A phenylalanine near the C-terminus is the most distinctive residue of this site, where it forms a hydrophobic patch with a nearby leucine amid many lysines and arginines. The target is a SpoVT-AbrB domain-containing protein from Betaproteobacteria, and the binder is a 63-residue minibinder that meets it mainly through helices 1 and 3.

Target sequence: MATLASLKLVAAKKPTNQPPVVQRRNKLSSKVFEQIQLAHAQSRGESYAPTKNKTVTSTGGERVVVTVPKRIKPWWFVAENGKCCIAIRYGAKVIELAKGKTAIEVANPDALIEALEAVNVAVLAGELDSQIEAVSGQLRSGFLK

Starting binder: YEEDYDYFKELFKDLMDELGLEGYEEMFEDFMLYVENNYVSAEELEANFEEYFLRFMRWLRRQ

Modelled complex:
């Protein structure tokens, strides 16, 4: 008869299978998706505020999880020439999409969504992997020094 | 920093995750106190967030 006491009990966890490069693609793609949703809401004159869980300390010192709106800042801005530009951000830094190119210029705000969708396709296809690695590598290098 | 607090927390979490570090919630509160004690404006912090993060982490290692 098999009992719990006859089993080898261990503290093992299922490892992740995704390479770091794929993890970084997915991280960026999720942020691009948020920007696409924000742009759609802006085009309709609506707001976009998805929810997130936030851990707070209660009055009794207990940690609790509450649901709050997630604040998303747009990546687009109006440049000096009056054109709408998009800076693609990986965390706290702007990705240099090509040498010396830190933004996408669109003719008007209506082209904004098309540009963001093109970026998301490029991210998931791995076309920005080296640019993402450059930003991530700079962070890691600065941390270790 | 009230308006941008959650925004900065998200940036901090992203940097911690990229480095594989845990415990970002406690460290973020200390980070915000650190930048406040150094009189960093919200605009300066947003523009240079990674730099201040790295300064903070170096400061912590010296403590």
């Amino acid at each position: 008869m098999a009992t719990l006491a006859s089993l080898k009990l261990v503290a093992a966890k299922k490892p992740t299978n995704q390479p770091p490069v794929v993890q970084r693609r997915n991280k960026l793609s999720s942020k691009v998706f948020e920007q696409i949703q924000l742009a759609h809401a802006q085009s309709r004159g609506e707001s976009y505020a998805p929810t997130k869980n936030k851990t707070v300390t209660s009055t009794g010192g207990e940690r609790v999880v509450v649901t709050v709106p997630k604040r998303i800042k747009p990546w687009w801005f109006v440049a000096e020439n009056g054109k709408c530009c998009i800076a693609i951000r990986y965390g706290a830094k702007v990705i240099e999409l090509a040498k010396g190119k830190t933004a996408i210029e669109v003719a008007n705000p209506d082209a904004l969504i098309e540009a963001l969708e093109a970026v998301n396709v490029a991210v998931l296809a791995g076309e920005l992997d080296s640019q993402i690695e450059a930003v991530s590598g700079q962070l890691r290098s600065g941390f270790l020094k | 920093y009230e308006e941008d607090y959650d925004y900065f927390k998200e940036l901090f979490k992203d940097l911690m995750d990229e480095l594989g570090l845990e415990g970002y919630e406690e460290m973020f509160e200390d980070f915000m106190l650190y930048v406040e004690n150094n009189y960093v404006s919200a605009e300066e912090l947003e523009a240079n967030f990674e730099e201040y993060f790295l300064r903070f982490m170096r400061w912590l290692r010296r403590q």

All structures and binding effects here are computed, not measured. Each mutant is built on the best design so far, the baseline, and every change is in the binder.

E10->D and L11->M in helix 1 with E50->Q in helix 3 are predicted to enhance affinity over the starting design. Position 10 moves its salt bridge from target K31 to K52, and M11 keeps target A92 but leaves G91. Q50 still rests against target K93 and L139, without the old salt bridge to K93. Binder K9 also ends up near target K54, a like charge. No single change can take the credit, and all three enter the baseline.

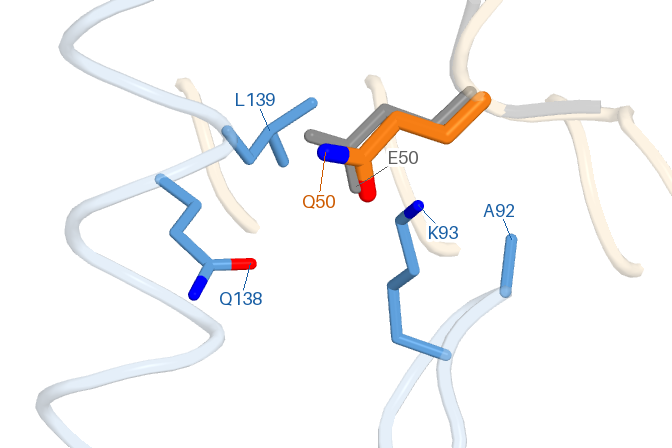
E50->Q beside target A92, K93, Q138 and L139, with the old side chain gray, the new one orange and target residues blue. In every panel, a dashed line is a polar contact in that particular model; the text counts only contacts that most of the models share.

With E3->G in the N-terminal loop, modelled binding comes out stronger than for the baseline. Either residue makes a backbone hydrogen bond to target R71, so that bond needs no glutamate side chain. Binder Y7 loses its contact with R71. The contacts don't explain the gain, but G3 is carried forward.

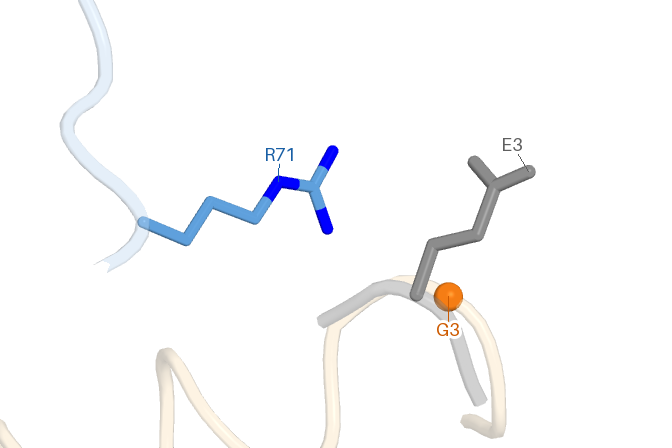
E3->G next to target R71.

The mutant bearing E2->G and K9->E is expected to stick better than the baseline. Position 2 has no lasting target contact either way. On helix 1, E9 forms a salt bridge with target K54, so turning a likely repulsion into an attraction is a plausible cause, though it isn't tested alone. Both changes join the baseline.

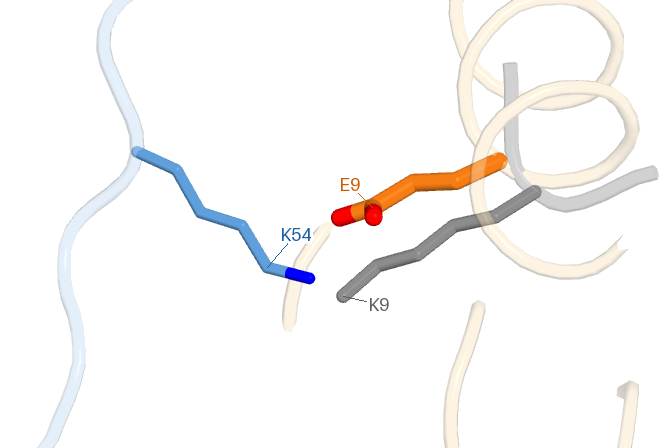
K9->E next to target K54.

L54->Y in helix 3 is predicted to reduce affinity sharply. The leucine lies against target G142 and F143. Tyrosine keeps those contacts and adds packing against target L139 and a hydrogen bond to its backbone, but binder F53 loses L139 and binder L15 loses target A92. The larger ring probably unsettles its neighbours, and L54 stays.

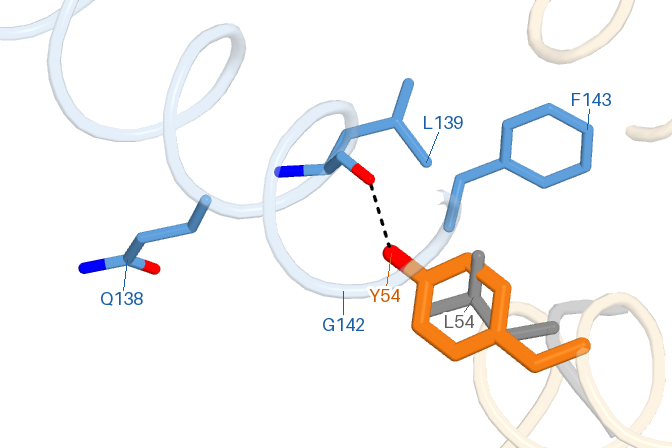
L54->Y among target Q138, L139, G142 and F143.

With L21->Q, computed binding is about equal to the baseline. Both side chains touch target F143 from the loop after helix 1, which suggests that this edge of the patch tolerates a polar residue. The baseline keeps L21.

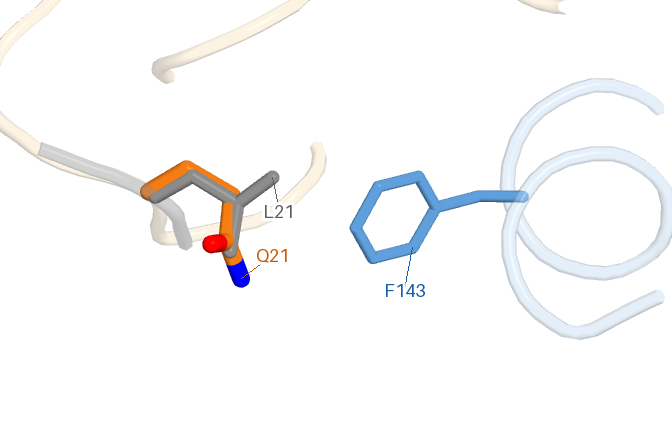
L21->Q beside target F143.

The mutant carrying D14->N, L15->V and E18->V in helix 1 is predicted to stick far worse. In the baseline, D14 pairs with target K27 and K31, L15 covers target G91, A92 and L139, and E18 pairs with target R24 and K27. The mutant can't be placed reliably, so its contacts are unknown. Neutralising the acids while shortening the leucine plausibly removes both attraction and packing.

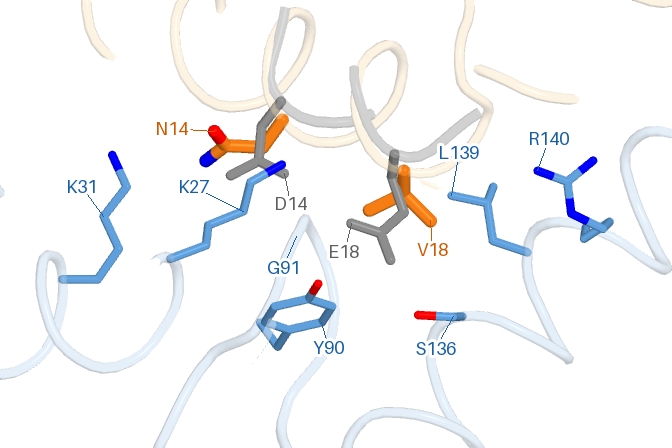
E18->V and D14->N with target K27, K31, Y90, S136 and L139.

L15->M alone is predicted to reduce affinity relative to the baseline. Methionine still reaches target A92 and L139 but loses G91, and binder D14 loses its salt bridge to target K31. The branched leucine seems to fit against this target loop better than a flexible, unbranched chain, so it is retained.

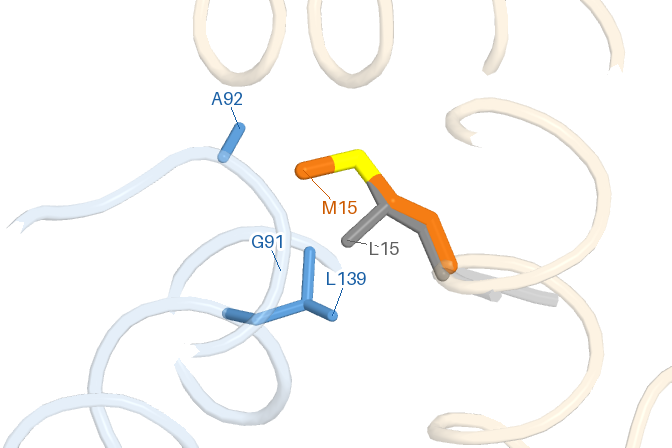
L15->M against target G91, A92 and L139.

With D17->A, F49->V and Q50->N, modelled binding comes out far weaker. Position 17 makes no regular target contact before or after. On helix 3, V49 still touches target A92, while the shorter N50 keeps target K93 but loses L139. Binder D14 and L15 also lose contacts, so smaller side chains on helix 3 may loosen helix 1 too, although the blame can't be divided.

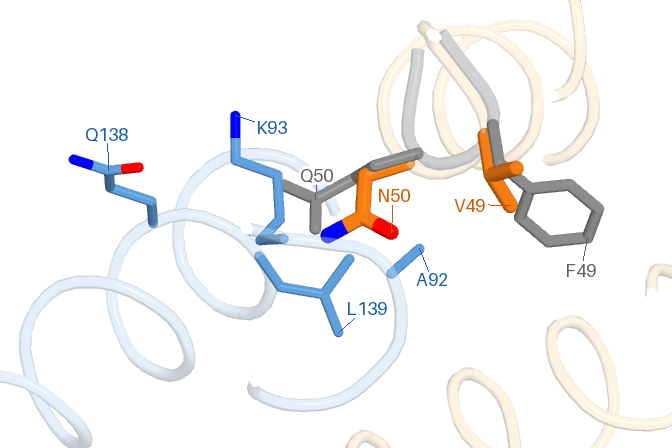
Q50->N and F49->V near target A92, K93, Q138 and L139.

The binder bearing R61->A is expected to hold the target less well than the baseline. From the end of helix 3, the arginine hydrogen-bonds to the backbone of target F143 and K145 and leans on F143. Alanine has neither the reach nor the side-chain donors, and its loss of contact with the target's tail probably explains the drop.

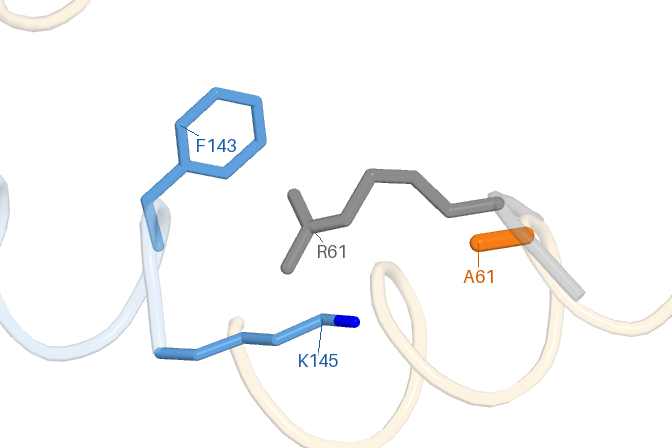
R61->A beside target F143 and K145.

G3->Y, D4->Q and D14->N together are predicted to reduce affinity greatly. Y3 gains packing against target R71, but Q4 gives up salt bridges to target R71 and K73, and N14 only grazes target K27 and K31, where aspartate pairs with them. Binder D10 also switches from target K52 back to K31. Losing negative charge against such a basic surface is the likeliest cause.

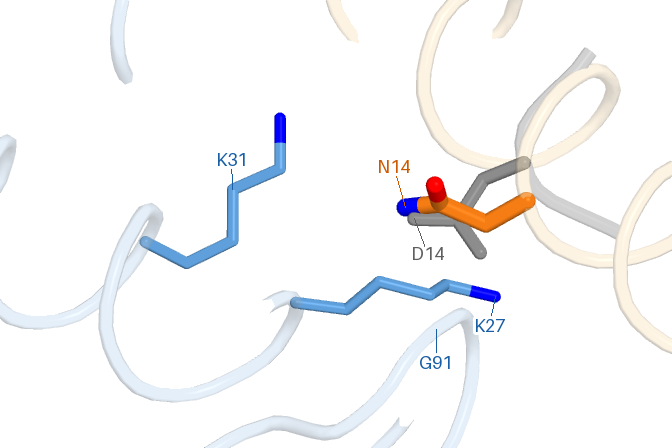
D14->N with target K27, K31 and G91.

With D6->E, E18->F and Q50->Y, computed binding is far weaker, and no dependable complex emerges. E6 retains the charge that D6 offers target K54, while Y50 puts a ring where glutamine meets target K93 and L139. F18 is the chief suspect on chemical grounds, since it can't replace glutamate's salt bridges or its hydrogen bonds to target Y90 and S136, but this mutant doesn't isolate it.

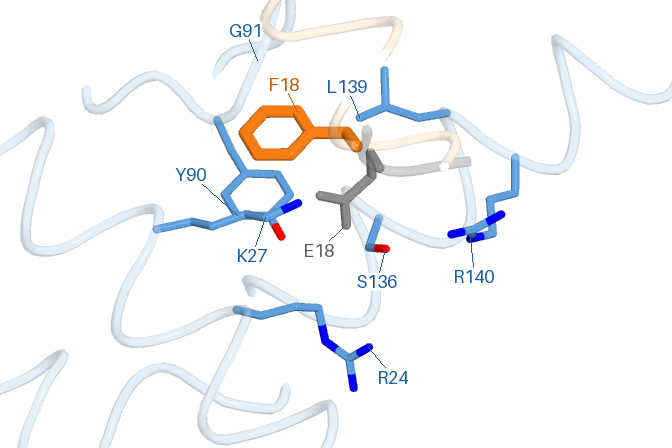
E18->F among target R24, K27, Y90, S136 and L139.

The mutant with E9->P, F49->I and F53->K is predicted to stick far worse, and its position on the target is uncertain. Proline removes the acid facing target K54 and may distort helix 1. Isoleucine replaces the ring on target A92, and lysine brings a charge where F53 meets the nonpolar target L139. Any of these could contribute.

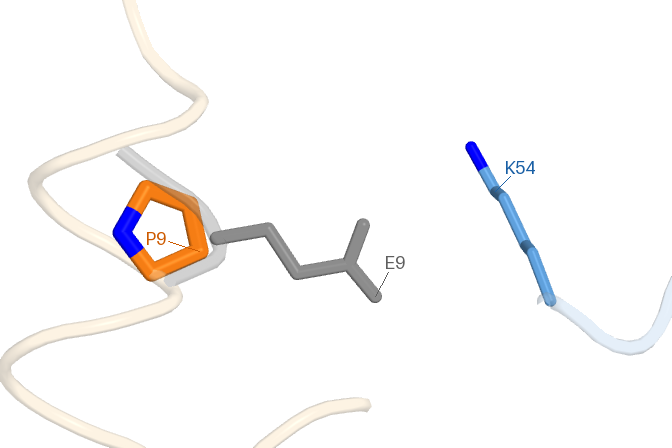
E9->P near target K54, with the mutant laid onto the baseline's pose.

L19->F in helix 1 is predicted to cut affinity severely. The leucine nestles among target L139, R140 and F143, whereas the mutant has no trustworthy placement. Phenylalanine is also hydrophobic, so the trouble is presumably its size or shape.

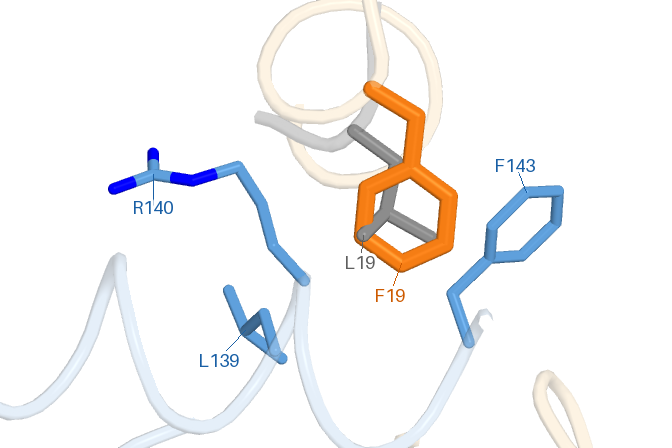
L19->F among target L139, R140 and F143.

With L54->D, modelled binding comes out far weaker, with no settled binding mode. Aspartate would put a charge against target G142 and F143, where shedding its water is costly. Taken with the tyrosine result, this suggests that position 54 needs a nonpolar side chain of moderate size.

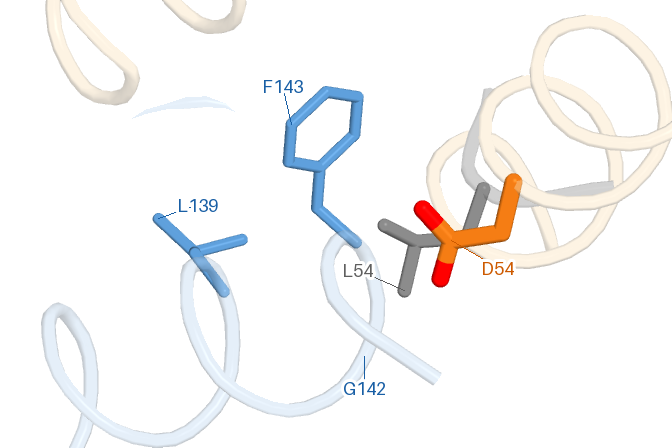
L54->D facing target L139, G142 and F143.

The binder bearing L19->Y and R61->V is expected to stick far worse than the baseline. Its contacts can't be read reliably, but both changes echo earlier losses around target F143. Tyrosine again puts a ring at position 19, and valine, like alanine, can't supply arginine's hydrogen bonds to the target backbone.

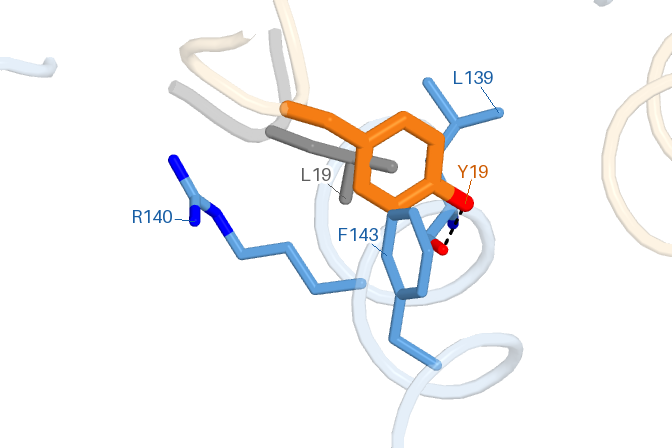
L19->Y with target L139, R140 and F143.

E18->D, compared with the baseline, is predicted to reduce affinity. Aspartate keeps the salt bridge to target K27 and the hydrogen bond and packing with Y90, but no longer reaches target R24, S136 or L139. The charge is unchanged, so glutamate's extra methylene appears to matter for spanning this part of the site.

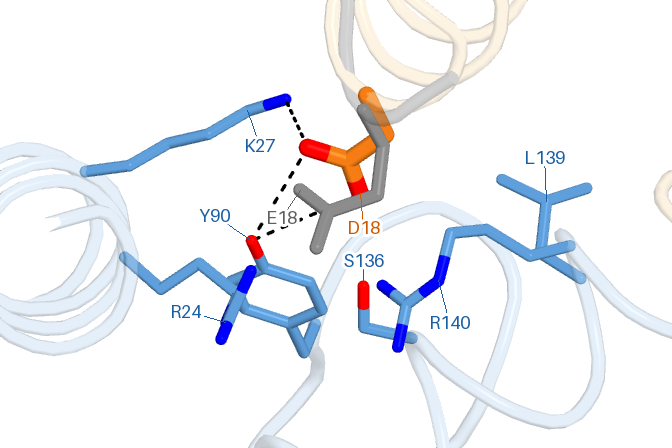
E18->D among target R24, K27, Y90, S136 and L139.

With D14->K, computed binding is far weaker, and the mutant finds no convincing position on the target. The aspartate pairs with target K27 and K31, so a lysine here probably replaces attraction with repulsion. That fits the poor predictions for both mutants containing N14.

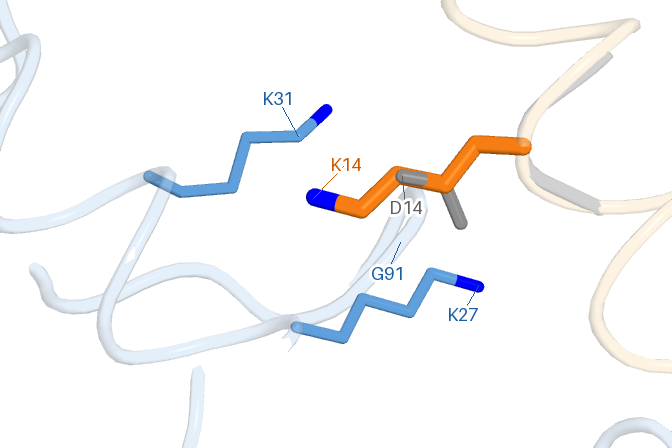
D14->K near target K27, K31 and G91, with the mutant overlaid on the baseline's pose.

The mutant carrying E18->D, L21->I and F53->M is predicted to stick worse than the baseline. D18 again falls short of target R24, S136 and L139. I21 keeps the contact with target F143, while M53 only brushes target L139, which phenylalanine packs against. E18->D is unfavourable by itself, so the cost of the other changes is unclear.

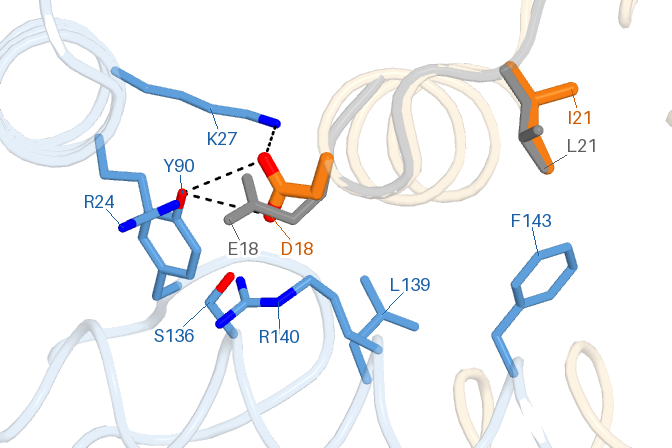
E18->D and L21->I with target R24, K27, Y90, S136, L139 and F143.

The best design overall is therefore the third mutant, which carries E2->G, E3->G, K9->E, E10->D, L11->M and E50->Q. It is predicted to bind far better than the starting design, and its interface is modelled with confidence.

Final binder: YGGDYDYFEDMFKDLMDELGLEGYEEMFEDFMLYVENNYVSAEELEANFQEYFLRFMRWLRRQ

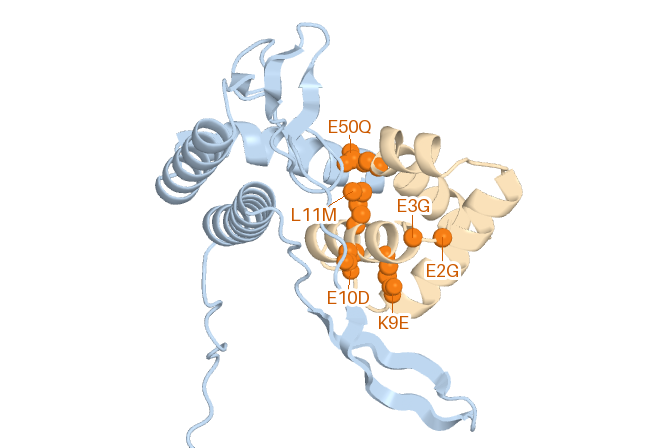
The whole final complex, with the target pale blue, the binder pale orange and side chains that differ from the start as orange spheres.

For this target, the predictions favor a closely fitted hydrophobic centre bordered by acids. Binder L15, L19, F53, L54 and M57 cover the patch around target L139 and F143, with leucine preferred over everything tried at 15, 19 and 54, while binder M11 and F49 rest on target A92. Position 18 does best with glutamate's reach, 14 with an acid facing target K27 and K31, and 61 with an arginine that bonds to the backbone of the target's tail. Acids at binder positions 4, 6, 9, 10, 46 and 51 meet the surrounding basic residues, glycine suits position 3, and position 21 tolerates glutamine.

The predictions argue against aromatic rings at 19 or 54, a charge in the hydrophobic patch, a shorter side chain at 18 or 61, and neutralising or reversing the helix 1 acids that face the target.